Designing a minibinder against a Methylobacillus heavy-metal-associated domain

The chemical problem at this site is how to grip a largely helical surface where small and nonpolar residues lie among polar side chains, close to a pair of cysteines. The target is a heavy-metal-associated domain-containing protein from Methylobacillus, possibly a single domain of it, and the binder is a helical minibinder of 75 residues. All structures and binding effects described here are computed predictions rather than measurements.

Target sequence: MMQTAHFKVTGMSCGACANTVKGVLLALDGVKNAEVALDSAETTVDYDEFHVSPTDMISAVTHVGFGICSAATIDMAD

Starting binder: GLSPADRAEFERFAEEESVRFGRRLYRLSLRRPVDARELHRRFIAAIEDAARLDSVDEAMASLRRRSDRILADAA

Backbone model:
Amino acid sequence: MMQTAHFKVTGMSCGACANTVKGVLLALDGVKNAEVALDSAETTVDYDEFHVSPTDMISAVTHVGFGICSAATIDMAD
Amino acid sequence: GLSPADRAEFERFAEEESVRFGRRLYRLSLRRPVDARELHRRFIAAIEDAARLDSVDEAMASLRRRSDRILADAA
């Protein structure tokens, strides 16, 4: 029901950038928490899979001008 | 500038304001073509300018006002 998605986000040059990205993700209905680490460019999002998808998250972050991709290890049952 | 304790308080406020700004920037960008990177750059400058003030209360008020103005001017 609740899932966790992992992303790499590029274009973050400062801590406020990381928190701006967090705000974008939290604007999506169904996102419960977002952690954004500037130094590693890692982003972890807890979400309700029936209300929002990782694709929606990628679209939102891209829409405001940051680069983003899924972290390779998310589906590592890989 | 700010004392260490006041700087920590301002930084916590600025983190919250950055989250608030991000939500509002996204909502605006769905309705209007905006230069989101430029607007964000102005927001960062507002944080830096506010951090130079001598009062934490003034710093927080300055940041909130400029944050609101940046988005209002773009809307």
């Amino acid at each position: 029901m609740m899932q966790t998605a992992h992303f790499k986000v590029t274009g973050m040059s400062c801590g406020a950038c990381a928190n701006t990205v967090k705000g974008v993700l939290l604007a999506l209905d169904g996102v419960k928490n977002a952690e954004v680490a500037l130094d590693s460019a890692e982003t972890t999002v807890d979400y309700d899979e029936f209300h929002v998808s990782p694709t929606d998250m990628i679209s939102a972050v891209t829409h405001v001008g940051f680069g983003i991709c899924s972290a390779a290890t998310i589906d590592m049952a890989d | 500038g700010l004392s260490p304790a006041d700087r920590a308080e301002f930084e916590r406020f600025a983190e919250e304001e950055s989250v608030r700004f991000g939500r509002r920037l996204y909502r605006l960008s769905l309705r209007r073509p905006v230069d989101a990177r430029e607007l964000h750059r102005r927001f960062i400058a507002a944080i830096e300018d506010a951090a130079r003030l001598d009062s934490v209360d003034e710093a927080m008020a300055s940041l909130r006002r400029r944050s609101d103005r940046i988005l209002a001017d773009a809307a």

In the starting model, the binder's first helix runs along target Asn19 to Leu28 and also meets target Ala60, His63 and Val64. Its second helix reaches target Ala16, Cys17, Thr20 and Val64. Every replacement is in the binder, and each round is built on and compared with the running best, initially the starting design.

1. Ser18 to Thr with Ser29 to Glu is predicted to bind much more weakly. Binder Ser18 originally rests against target Asn19, and binder Ser29 has a backbone hydrogen bond with target His63. The variant cannot be placed reliably on the target, so its contacts offer no explanation.

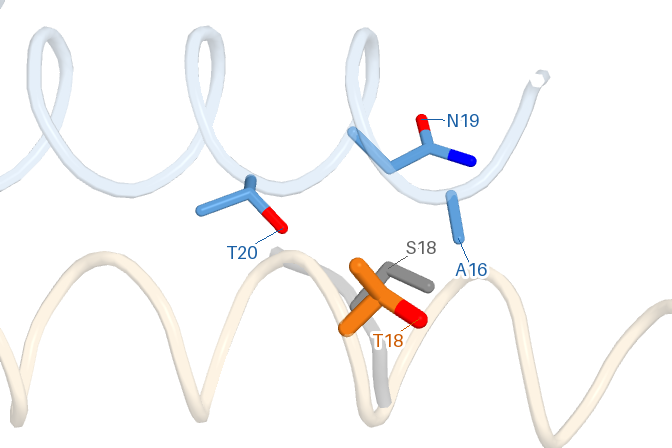
Ser18 to Thr, with the old side chain gray, the new one orange, and target Ala16, Asn19 and Thr20 blue. In every panel, a dashed line is a polar contact in that particular model; the text counts only contacts that most of the models share.

2. With Val19 to Tyr and Leu30 to His, computed binding goes down sharply. The tyrosine keeps valine's contacts with target Lys22 and Gly23 but trades target Asn19 for Leu26, while binder position 30 loses a faint contact with target His63. Either change may outweigh a new hydrogen bond from binder Arg37 to the backbone of target Gly65.

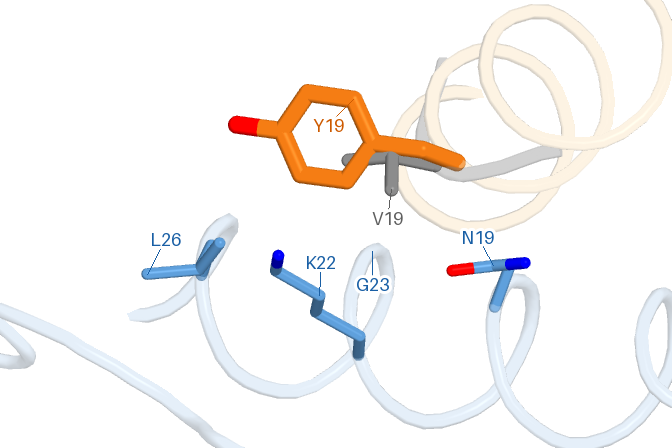
Val19 to Tyr beside target Asn19, Lys22, Gly23 and Leu26.

3. The design carrying Phe21 to Ile and Arg23 to Ser ranks lower. Binder Arg23 lies across target Gly23, Leu26 and Ala27, a stretch that serine only grazes, and binder Leu25 also loses target Val64. The shorter reach is a plausible cause, although binder position 21, which has no consistent target contact, could act through the fold.

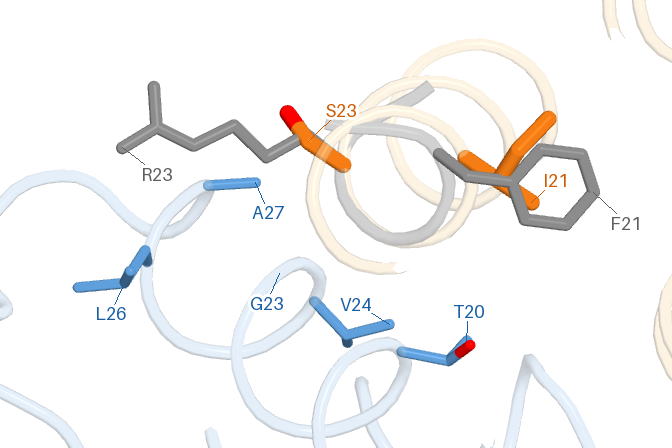
Arg23 to Ser and Phe21 to Ile, with target Gly23, Val24, Leu26 and Ala27.

4. Val19 to Gln with Ala59 to Arg is predicted to bind more tightly. Glutamine preserves valine's contacts with target Asn19, Lys22 and Gly23 and adds a hydrogen bond to that asparagine, a natural partner for an amide. Binder Arg37 also gains a hydrogen bond to the backbone of target Gly65. Binder Arg59, on the third helix, has no lasting target contact, making glutamine the likelier contributor, though it is not tested alone. Both replacements enter the running best.

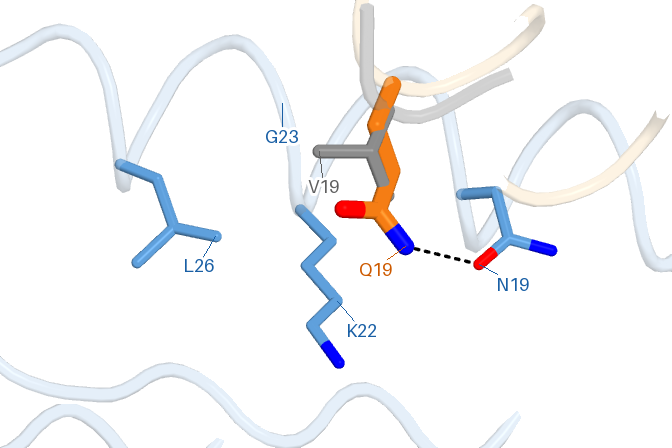
Val19 to Gln beside target Asn19, Lys22, Gly23 and Leu26.

5. Glu15 to Gly and Leu25 to Gln are together computed to be strongly unfavorable. Glycine retains little of the glutamate's contact with target Asn19. Binder Gln25 stays against target Val64 and hydrogen-bonds to its backbone, but on the second helix, binder Arg37 leaves target Gly65 and binder His40 loses its hydrogen bond to target Thr20. One new polar contact apparently cannot repay these losses.

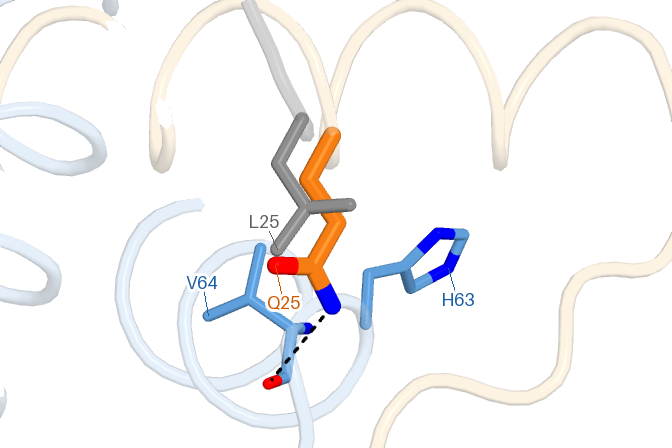
Leu25 to Gln beside target His63 and Val64.

6. Pairing Glu15 to Arg with Leu30 to Glu is predicted to diminish binding. Binder position 15 still meets target Asn19 despite the charge reversal. Binder Glu30 loses leucine's light touch on target His63, while binder Ser29 gains contact there. These small shifts do not clearly explain the result.

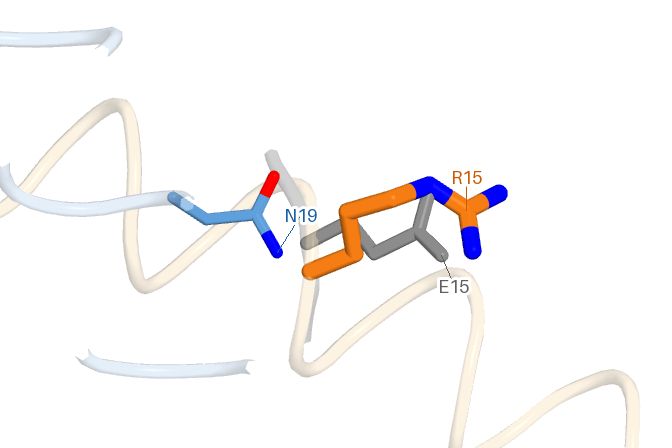
Glu15 to Arg beside target Asn19.

7. Tyr26 to Phe with Ile44 to Met ranks far lower. Binder Tyr26 spans target Val24, Leu28, Ala60, His63 and Val64; without the hydroxyl, the ring no longer reaches the last two. Binder position 44 remains marginal, brushing target Cys14 and Cys17 instead of Cys14 and Ala16. Reduced coverage around target Val64 may be the cost, but the methionine cannot be excluded.

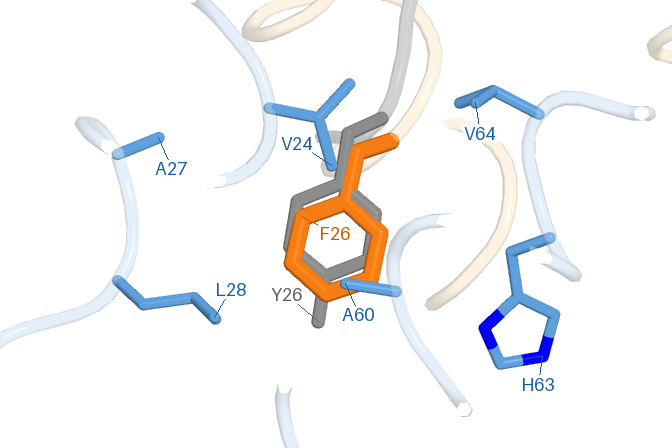
Tyr26 to Phe among target Val24, Leu28, Ala60, His63 and Val64.

8. For Gly22 to Phe and Tyr26 to Leu, computed binding goes down steeply. Binder Gly22 sits close to target Thr20, Gly23 and Val24. The new ring takes over target Val24, Ala60 and Val64 from the tyrosine, leaving binder Leu26 just skimming target His63. The binder shifts: its Glu15 forms a salt bridge with target Lys22, and its Ser18 leaves target Ala16 and Asn19. Bulk at position 22 probably forces this rearrangement.

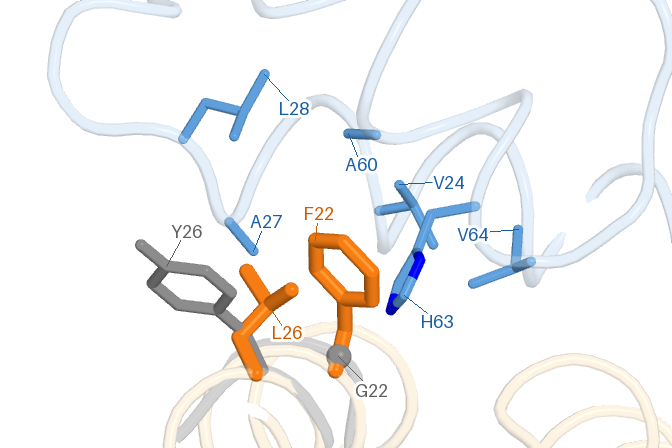
Gly22 to Phe and Tyr26 to Leu near target Val24, Ala60, His63 and Val64, with the old binder laid onto the new pose.

9. Tyr26 to Leu with His40 to Met is predicted to boost binding. Here binder Leu26 settles against target Val24, Ala60 and Val64, an aliphatic patch suited to leucine. Methionine gives up histidine's hydrogen bond to target Thr20, but still touches target Cys17 and Thr20 and adds Ala16 and Phe66. Binder Ser18 gains a backbone hydrogen bond with target Thr20, and binder Leu30 and Ile44 close onto target His63 and Cys14, respectively. Better nonpolar fit seems to outweigh the further loss of hydrogen bonds from binder Gln19 and Ser29. Neither replacement can be credited alone, and both join the running best.

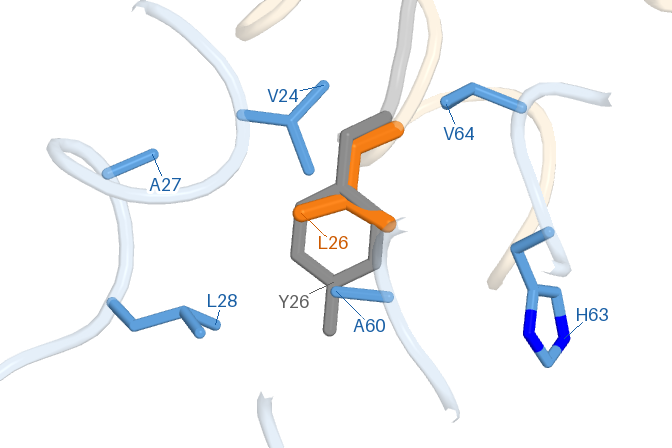
Tyr26 to Leu among target Val24, Leu28, Ala60, His63 and Val64.

10. With Ser18 to Asn and Phe43 to Tyr, the design is predicted to bind far more weakly. Asparagine reproduces serine's contacts with target Ala16, Asn19 and Thr20, while binder position 43 loses its slight contact with target Ala16. Binder Glu15 and Gln19 part from target Asn19, and binder Arg23 from target Gly23, suggesting a less snug first helix.

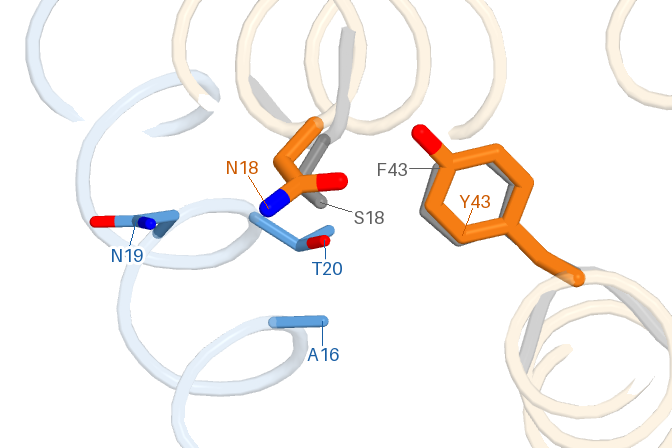
Ser18 to Asn and Phe43 to Tyr, with target Ala16, Asn19 and Thr20.

11. Arg23 to Ser with Leu30 to Asn is computed to be highly unfavorable. The arginine's contacts with target Gly23 and Ala27 fade, as does the leucine's with target His63. As in round 3, serine seems too short to cover the surface that arginine's long side chain reaches.

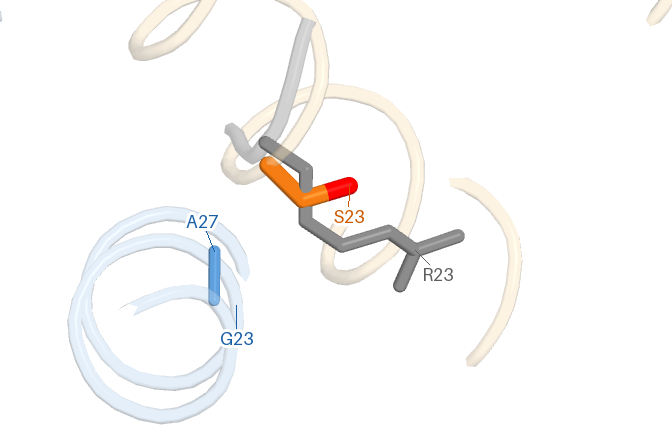
Arg23 to Ser beside target Gly23 and Ala27.

12. The combination of Gln19 to Tyr and Leu26 to Ser ranks much lower. Tyrosine keeps glutamine's partners and adds target Leu26. Serine hydrogen-bonds to the backbone of target Val24 but abandons target Ala60 and Val64. Binder Leu30 also loses target His63, and binder Met40 loses target Ala16 and Cys17, so reduced nonpolar packing is a likely cause.

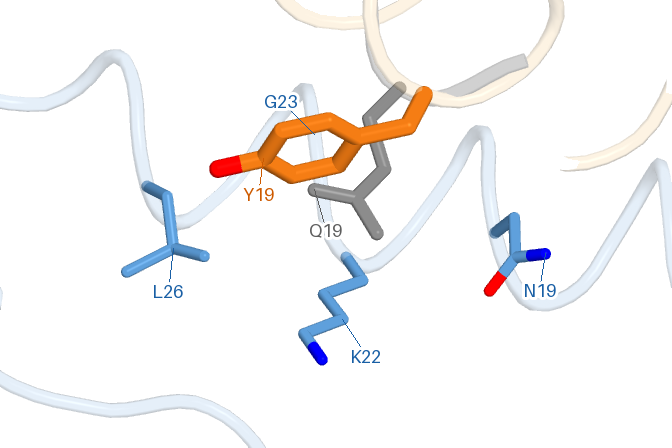
Gln19 to Tyr beside target Asn19, Lys22, Gly23 and Leu26.

13. Arg37 to Glu with Phe43 to Leu is predicted to diminish binding greatly. The shorter, acidic glutamate loses arginine's contact with target Gly65, and binder Met40 loses target Phe66. Binder position 43 grazes target Thr20 instead of Ala16. Binder Gln19 regains its hydrogen bond to target Asn19, apparently too little to offset the lost loop contacts.

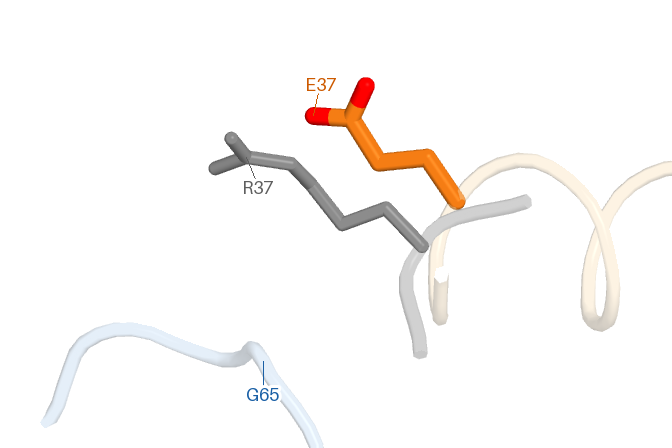
Arg37 to Glu beside target Gly65.

14. After Ser18 to Tyr and Leu26 to Arg, computed binding goes down by a wide margin. No dependable binding arrangement emerges. Tyrosine might crowd serine's place beside target Ala16, Asn19 and Thr20, and arginine would bring charge to leucine's nonpolar patch, but both explanations are conjecture.

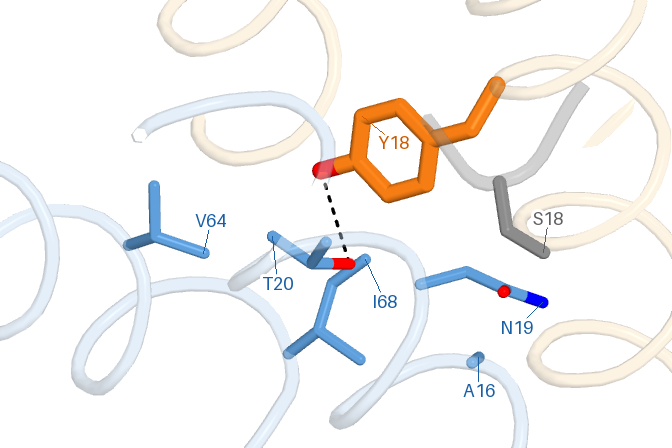
Ser18 to Tyr with target Ala16, Asn19, Thr20, Val64 and Ile68.

15. Gly22 to Ile with Leu30 to Arg is predicted to bind much more weakly. The complex is too uncertain to read new contacts from it. A branched side chain may not fit where glycine approaches target Thr20, Val24 and Val64, consistent with round 8, although replacing the leucine at target His63 could also matter.

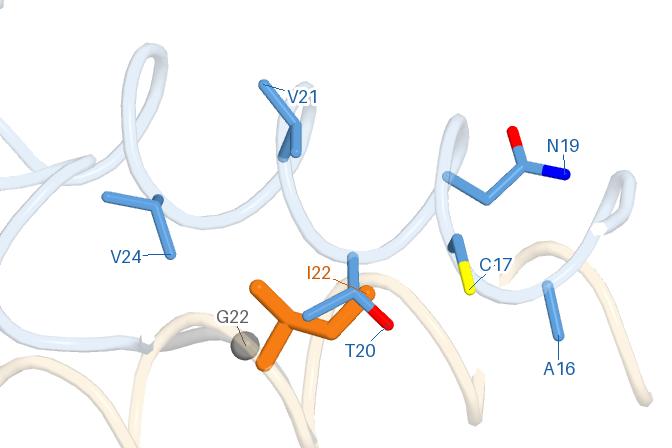
Gly22 to Ile near target Thr20, Val21 and Val24, with the variant laid onto the earlier design's pose.

16. A design with Ser18 to Asn and Ile44 to Leu ranks far lower. Its placement is unreliable, leaving the fate of serine's bond to target Thr20 and isoleucine's contact with target Cys14 unknown. The asparagine shared with round 10 is suspect, but is not isolated in either round.

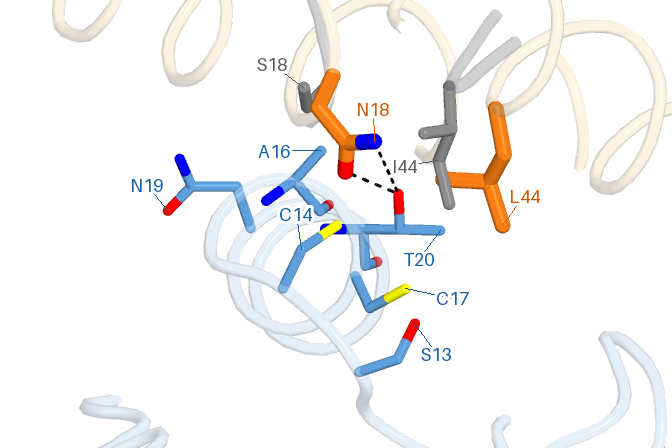
Ser18 to Asn and Ile44 to Leu, with target Cys14, Ala16, Cys17, Asn19 and Thr20.

17. Arg23 to Lys and Leu26 to Gln are jointly computed to be very unfavorable. Lysine retains target Gly23 and Ala27 and adds target Leu26. Glutamine touches target Val24 and Ala27 but leaves Ala60 and Val64. Binder Ser18 loses its backbone hydrogen bond, and binder Gln19 and Leu30 lose target Gly23 and His63, respectively. A polar amide facing the aliphatic patch is the likelier problem.

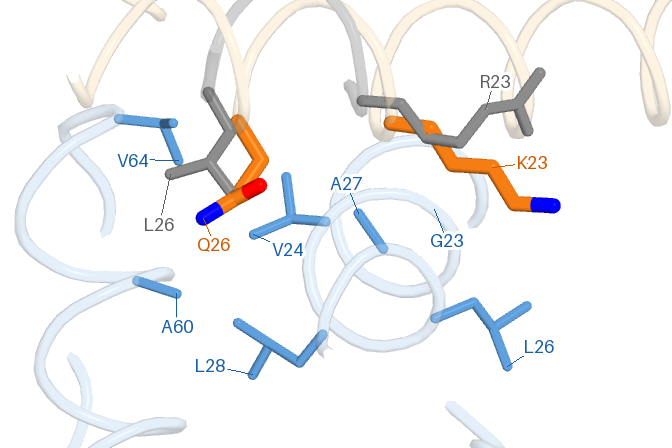
Leu26 to Gln and Arg23 to Lys, with target Gly23, Val24, Ala27, Ala60 and Val64.

18. With Ala36 to Gly and Arg37 to His, computed binding goes down sharply. Histidine keeps the contact with target Gly65 and adds a hydrogen bond to its backbone. However, removing alanine's methyl group leaves little contact with target Val64, and binder Leu30 loses target His63. Lost packing, or glycine's tendency to loosen a helix, may be responsible.

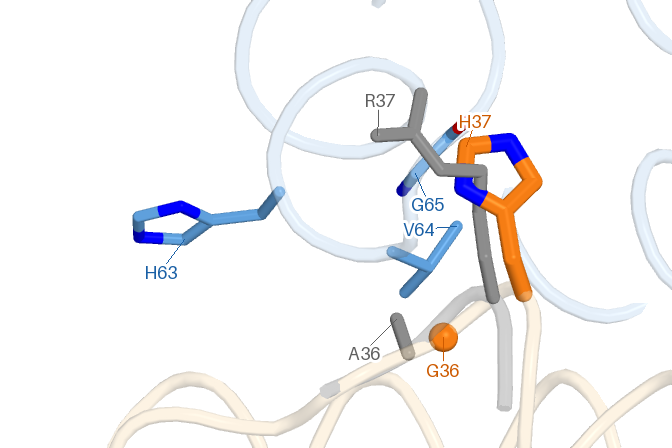
Arg37 to His and Ala36 to Gly, with target His63, Val64 and Gly65.

The overall best is the design from round 9, carrying Val19 to Gln, Tyr26 to Leu, His40 to Met and Ala59 to Arg. It ranks far higher than the start, and its interface is modelled with confidence.

Final binder: GLSPADRAEFERFAEEESQRFGRRLLRLSLRRPVDARELMRRFIAAIEDAARLDSVDERMASLRRRSDRILADAA

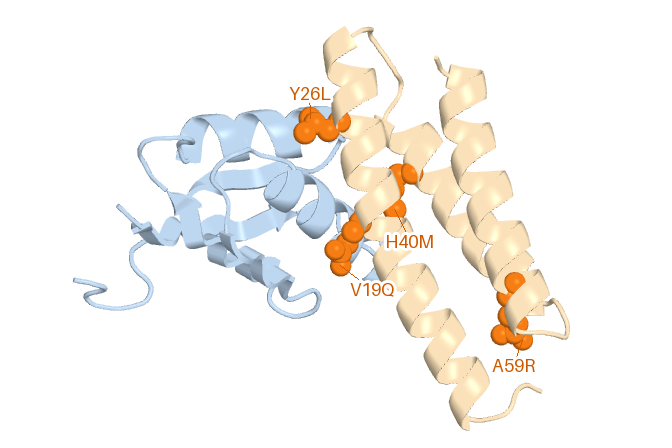
The final complex, with the target pale blue, the binder pale orange and side chains that differ from the start as orange spheres.

The predictions favor nonpolar coverage of target Val24, Ala60 and Val64 by binder Leu26, with binder Leu25 and Ala36 also against that last valine and binder Leu30 against target His63. They favor a flexible hydrophobic residue, binder Met40, across target Ala16, Cys17, Thr20 and Phe66, with binder Ile44 at target Cys14. Around these, the preferred pattern is binder Glu15 and the amide of Gln19 at target Asn19, and long side chains at binder positions 23 and 37, reaching target Gly23 and Ala27, and Gly65, respectively. Binder positions 18 and 22 appear best kept small, as Ser and Gly.

The predictions argue against bulk at those small positions, tyrosine at binder position 19, serine at 23, and Ser, Gln or Arg at 26. Added hydrogen bonds do not rescue the variants that give up packing. Because every round pairs two replacements, these preferences for individual positions remain inferences.